Nanobody variants against a Bacillota cupin

Target, a cupin from Bacillota: MSLSNIDETKIVTLPDGLYKNVQGQVLISPANGSDENVLRLFHIAQGGFSANHEHDFPHYIYVLEGEGTIELNHEKFPIRAGSYAFVPNNAQHQLVNTATTGQTLKFLCMVPVEGHKGFPE

Starting nanobody, numbered sequentially along the chain: QVQLQESGGGLVQAGGSLRLSCAASGSLSGVQGMGWYRQAPGKEREFVAAIINDGRTNYADSVKGRFTISRDNAKNTVYLQMNSLKPEDTAVYYCAVNGRNEPYLFYWGQGTQVTVSS

The predicted pose of the binder on its target:
């Protein structure tokens, strides 16, 4: 059993390249006893984006703050606070912060444990 | 294990061109992203260019219009055409790749030196 707050959770920075201006926090993982899924909080700063890719595991996404787009199988859709998405296996996807005000795009992302392999510490 | 073989570095005068290559081999299950990074003496490694499996590209602002990244998916090979080279492009250039199901696991080459003389 685990209870905490993002104020006490380590922030890691993803390397620029396939990602840009992305930080993440691991909220729930095998370290908390969750052996099937990992819950992450991502922060994409202005001008930033997640990787544009596809893979054999899904994403479960809920947007907490900000505005942007999500690309799903080469189509782009607007997202904002309250938006949610299921990204099935093998769907090409990318989240992009499109705000011009400096606001961060914040979203929760849950993946199965195999989808968290190699995440920065 | 995954192996990356870089080639094409060298010494060139300002305004010149070089073409870098990097082939990925080994136990990598499907290559998703391929890219180039560089590190000048006394500086942190910085992003140069990346290309994903559907051909879309990203470039650092400092190289846009001068560098072109491309890939041969059949050979898991990425290329960097560097034109209009400047002394500030002098660095060790590293190839980086990740697997389709490994979005956070980057495999790095050992680097190839590019030196641009004024």
């Amino acid at each position: 059993m685990s209870l905490s707050n993002i104020d006490e959770t380590k922030i890691v920075t993803l390397p620029d390249g396939l990602y840009k201006n992305v930080q993440g926090q691991v909220l729930i993982s095998p370290a908390n006893g969750s052996d099937e899924n990992v819950l992450r909080l991502f922060h994409i700063a202005q001008g930033g984006f997640s990787a544009n890719h596809e893979h054999d595991f899904p994403h479960y996404i809920y947007v907490l703050e900000g505005e942007g787009t999500i690309e799903l199988n080469h189509e782009k859709f607007p997202i904002r606070a309250g938006s949610y998405a299921f990204v099935p296996n093998n769907a090409q996807h990318q989240l992009v912060n499109t705000a011009t005000t400096g606001q961060t795009l914040k979203f929760l992302c849950m993946v199965p444990v195999e989808g968290h392999k190699g995440f920065p510490e | 294990q995954v192996q990356l073989q870089e080639s094409g570095g060298g010494l060139v005068q300002a305004g010149g061109s070089l073409r870098l290559s990097c082939a990925a081999s080994g136990s990598l299950s499907g290559v998703q992203g391929m890219g180039w990074y560089r590190q000048a003496p006394g500086k942190e490694r910085e992003f140069v260019a990346a290309i994903i499996n559907d051909g879309r590209t990203n470039y650092a602002d400092s190289v846009k219009g001068r560098f072109t990244i491309s890939r041969d998916n059949a050979k898991n090979t990425v290329y960097l055409q560097m034109n209009s080279l400047k002394p500030e492009d002098t660095a060790v250039y590293y190839c980086a790749v990740n697997g389709r199901n490994e979005p956070y696991l980057f495999y790095w080459g050992q680097g190839t030196q590019v030196t641009v003389s004024s």

The structures and binding outcomes here are all computational predictions, not measurements.

1. I52→V, in the binder's CDR2, has a positive predicted effect. Isoleucine rests against target N52, whereas the shorter valine only grazes target N52 and L18. Binder R100 also loses its packing with target H55, so the contacts do not explain the gain. This variant becomes the incumbent.

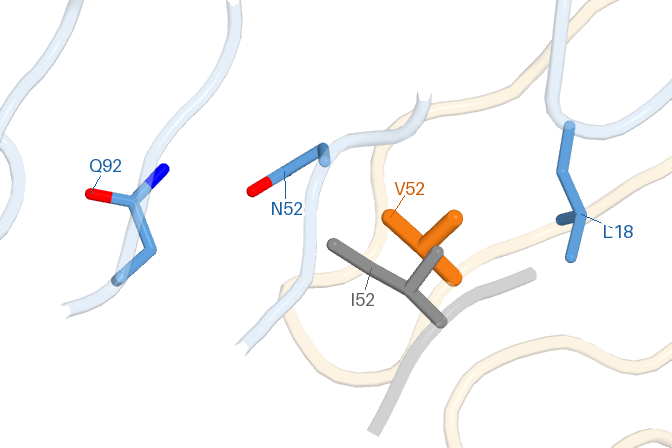
I52→V beside target L18, N52 and Q92, with the old side chain gray, the new one orange and target residues blue. Throughout, dashed lines are the polar contacts of just the one model drawn; the text counts only contacts that most of the models share.

2. N98→F and R100→K come together in CDR3, and the predicted effect is strongly negative. Phenylalanine packs against target L18, which asparagine only brushes. Lysine keeps arginine's salt bridge to target E54 but loses the packing there, the bridge to D56 and the hydrogen bond to N90. Binder R56 also loses its salt bridge to target E71. This variant cannot separate the swaps, and neither is kept.

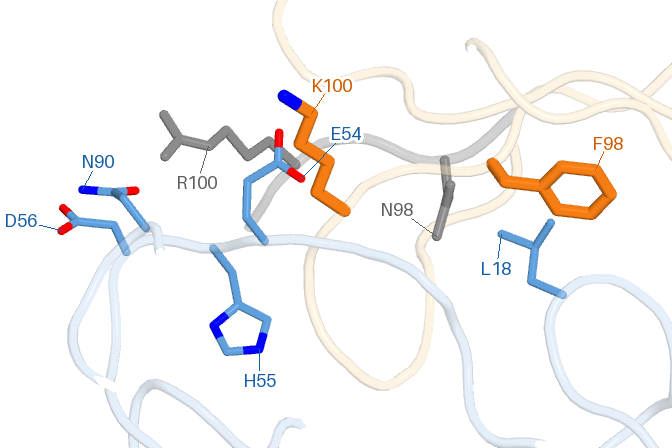
R100→K and N98→F with target L18, E54, H55, D56 and N90.

3. For A50→P in CDR2 with Y104→L in CDR3, the predicted effect is negative. Proline adds target L18 to alanine's contact with G17. Leucine retains target L14, Y19, G118 and F119, but gives up tyrosine's contacts with H116 and P120 and its hydrogen bond to R40. Binder Y37 and N58 lose hydrogen bonds to the target backbone at D16 and G17. Either swap could be responsible, and the incumbent stays.

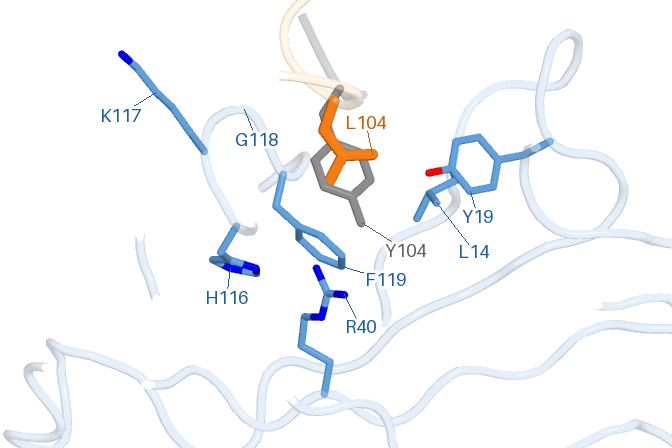
Y104→L among target L14, Y19, R40, H116, K117, G118 and F119.

4. The CDR3 swaps N98→G and E102→K have a large negative predicted effect. Position 98 still only skims target L18, while position 102 loses its faint contact with target K117. Glycine may loosen the loop, or K117 may repel the new lysine, but such small contact changes leave the cause unclear. Both are dropped.

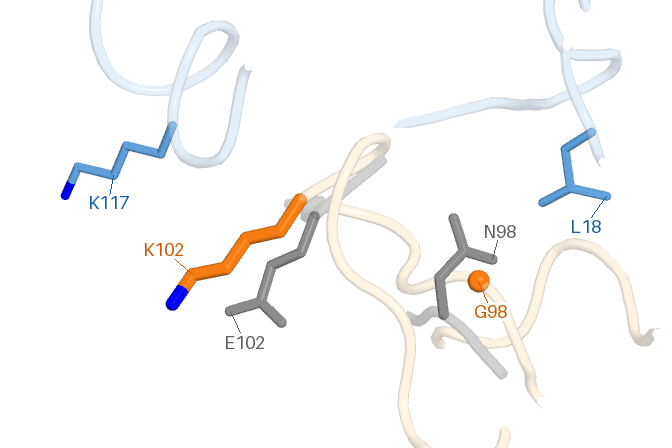
N98→G and E102→K near target L18 and K117.

5. With N98→F alone, the predicted effect is strongly negative. A light touch on target L18 becomes full packing, so the contacts offer no reason for the loss. The ring may fit poorly at the base of CDR3. This swap could by itself account for variant 2, and it is not kept.

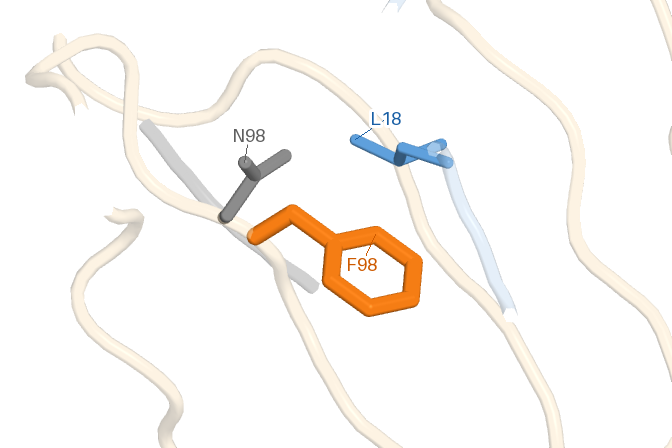
N98→F next to target L18.

6. Pairing A50→L with V52→L in CDR2 gives a positive predicted effect. Binder L50 lies against target L18 where alanine meets G17, a plausible hydrophobic gain, and binder L52 makes fuller contact with target N52. Binder N98 and R100 gain packing with target L18 and H55, respectively, although binder D54 loses its hydrogen bond to target N52 and binder P103 leaves target F57. Both leucines enter the incumbent.

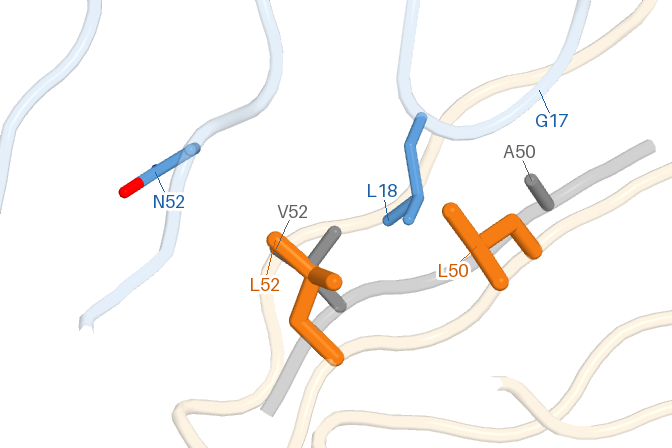
A50→L and V52→L with target G17, L18 and N52.

7. N58→Q in CDR2 and R100→S in CDR3 have a strongly negative predicted effect. In the incumbent, N58 hydrogen-bonds to the backbone of target G17 and rests against F49, while binder R100 engages target E54, H55, D56 and N90. The variant cannot be placed reliably on the target, so its contacts are unknown. The incumbent stands.

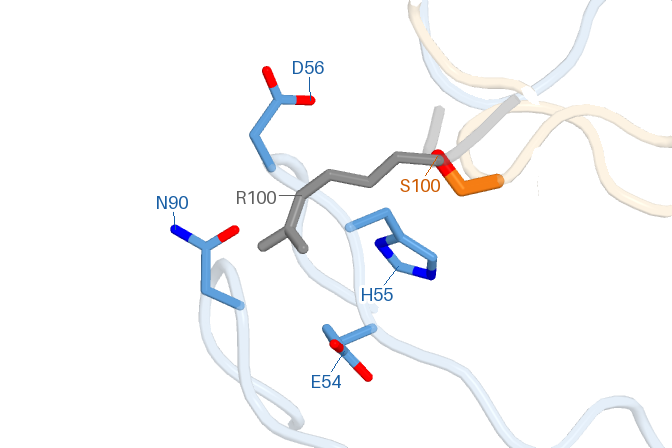
R100→S with target E54, H55, D56 and N90.

8. G33→A in CDR1 accompanies the reversion L52→V, and the predicted effect is positive. Alanine just reaches target L18, where glycine has no lasting contact, and valine eases away from target N52. Binder D54 regains its hydrogen bond to N52, perhaps because valine leaves room. Binder P103 and F106 settle against target F57 and L18, respectively. Neither swap can take sole credit. The incumbent now carries A33, L50 and V52.

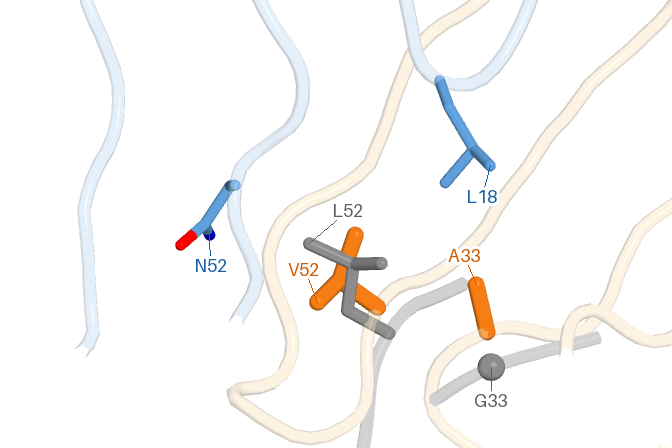
L52→V and G33→A beside target L18 and N52.

9. On its own, R100→K has an essentially neutral predicted effect. Lysine preserves the salt bridge to target D56 and the hydrogen bond to N90, and trades arginine's contacts with target E54 for packing against H55. Either long, positively charged side chain appears to suit this acidic patch. The incumbent keeps arginine.

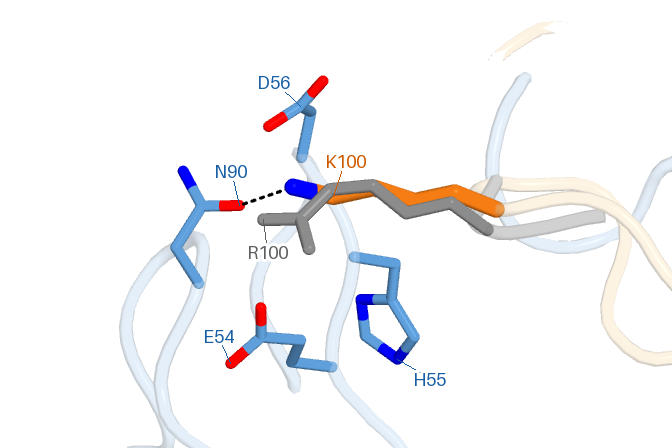
R100→K facing target E54, H55, D56 and N90.

10. Applied to the present incumbent, N98→F with R100→K has a negative predicted effect. Both residues at 98 pack against target L18. Lysine contacts target E54, H55 and N90 but lacks arginine's salt bridges. Binder Q32 moves its hydrogen bond from the backbone of target E54 to H53 and gains contact with L18, which binder F106 loses. Given variants 5 and 9, phenylalanine is the likelier cause, possibly by crowding its neighbours. Neither swap is retained.

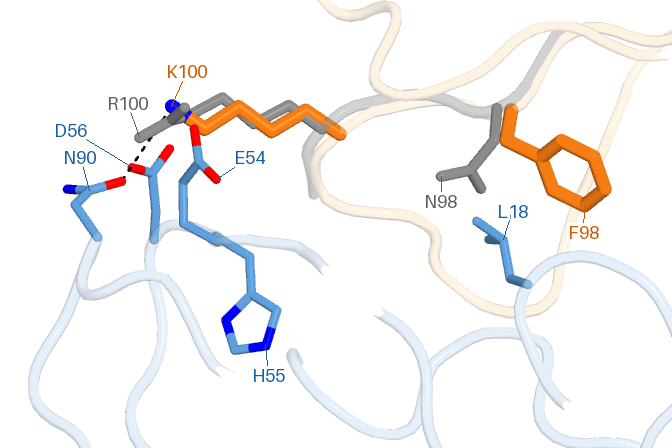
R100→K and N98→F alongside target L18, E54, H55, D56 and N90.

11. Combining R100→K with L105→I in CDR3 leaves the predicted effect about neutral. Lysine holds on to target D56 and N90 and packs against E54 and H55, without the salt bridge to E54. Isoleucine keeps leucine's contact with target G118 and adds K117. These conservative swaps seem tolerated, but the incumbent is unchanged.

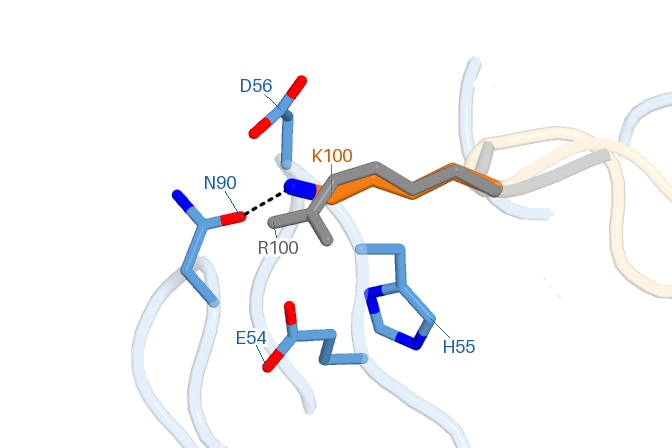
R100→K near target E54, H55, D56 and N90.

12. The predicted effect of reverting L50→A is negative. Leucine covers target G17 and L18, whereas alanine scarcely reaches L18, and binder Y37 loses its hydrogen bond to the backbone of target D16. Closer packing of binder A33 against L18 does not compensate. This isolates a benefit of L50, probably from filling space against the target loop, and leucine stays.

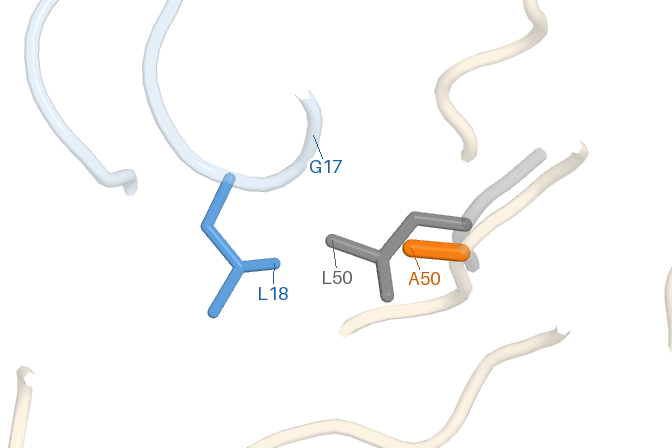
L50→A beside target G17 and L18.

13. With N58→I in CDR2 and N98→L in CDR3, the predicted effect is strongly negative. Isoleucine's side chain cannot replace asparagine's hydrogen bond to the backbone of target G17; it also leaves F49 and only grazes G17 and L18. Position 98 still packs against target L18. Binder D54 loses its bond to target N52, and binder R56 shifts from target E71 to N52. A disturbed CDR2 network may contribute, as may the leucine. Both swaps are discarded.

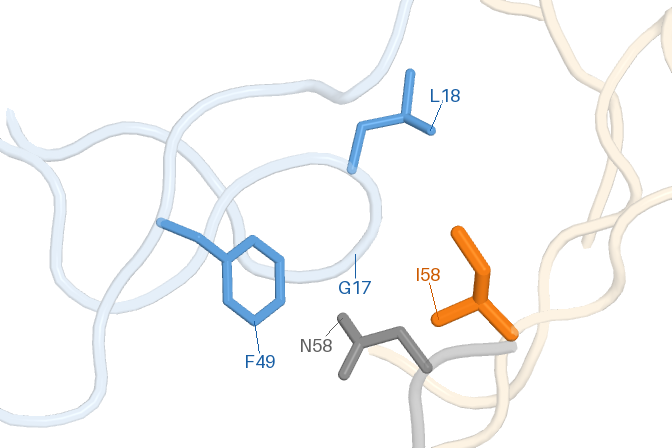
N58→I with target G17, L18 and F49.

14. E102→R and Y104→R, both in CDR3, produce a negative predicted effect. Position 102 loses its slight contact with target K117. Binder R104 hydrogen-bonds to the target backbone at G115, H116 and K117, but keeps tyrosine's packing only with Y19 and F119. It also puts a positive charge near target R40, tyrosine's hydrogen-bond partner, and binder R100 loses its bridge to target D56. Repulsion and reduced packing are plausible causes, though neither swap is isolated. The incumbent remains.

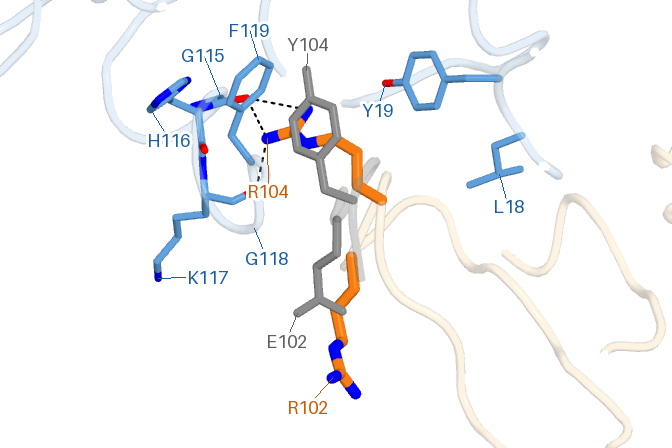
Y104→R and E102→R among target L18, Y19, G115, H116, K117, G118 and F119.

15. For the adjacent CDR3 swaps R100→G and N101→S, the predicted effect is negative. Glycine only skims target E54, H55 and F57, forfeiting the salt bridges to E54 and D56 and the bond to N90. Serine makes no stable contact, whereas asparagine packs against target D56 and bonds to its side chain and backbone. Losing this hold on the acidic loop probably explains the result, and neither swap is kept.

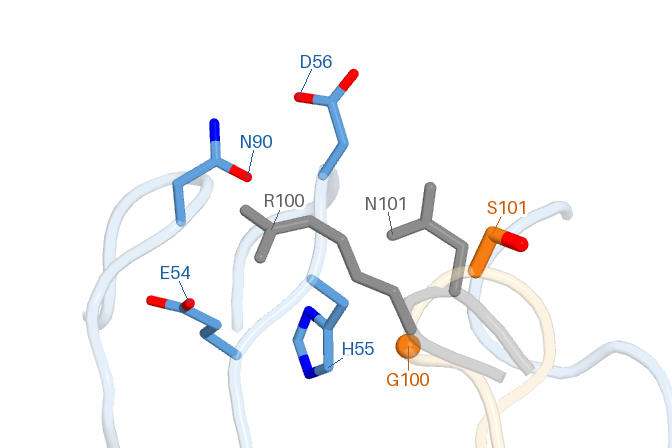
R100→G and N101→S with target E54, H55, D56 and N90.

16. L50→A together with R100→K has a negative predicted effect. Alanine again gives up the packing against target G17 and L18, and binder Y37 loses its bond to the backbone of target D16. Lysine maintains the links to target D56 and N90. Variants 9 and 12 point to the missing leucine as the cause. The incumbent holds.

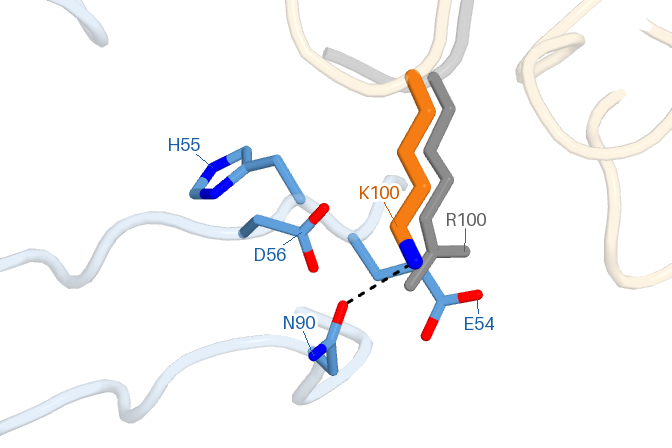
R100→K beside target E54, H55, D56 and N90.

The best design is variant 8, which differs from the start by G33→A, A50→L and I52→V. Their combined predicted effect is strongly positive, and the interface is modelled with confidence.

Final nanobody: QVQLQESGGGLVQAGGSLRLSCAASGSLSGVQAMGWYRQAPGKEREFVALIVNDGRTNYADSVKGRFTISRDNAKNTVYLQMNSLKPEDTAVYYCAVNGRNEPYLFYWGQGTQVTVSS

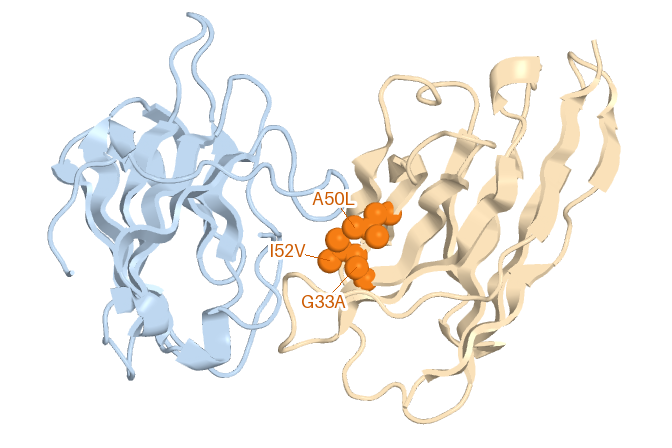
The whole final complex, with the target pale blue, the binder pale orange and side chains that differ from the start as orange spheres.

Against the target's D16–L18 loop, the predictions favor leucine over alanine at binder position 50, alongside framework Y37 and F47 and a hydrogen-bonding asparagine at 58. They favor valine over isoleucine at 52, while alanine at 33 is supported only in combination with that valine. In the best model, binder D54 bonds to target N52, and binder R56 and D61 form salt bridges with target E71 and K20, though these binder positions are untested.

In CDR3, the predictions favor arginine or lysine at 100, with asparagine at 101, facing the acidic target loop around E54 and D56. They favor tyrosine at 104, where broad aromatic packing combines with a hydrogen bond to target R40, and accept leucine or isoleucine at 105. Position 98 fares best as asparagine: phenylalanine is disfavored even when it adds packing. On the less direct evidence of paired swaps, the predictions also argue against replacing binder N58 or Y104, shortening residues 100 and 101, or putting a positive charge at 102.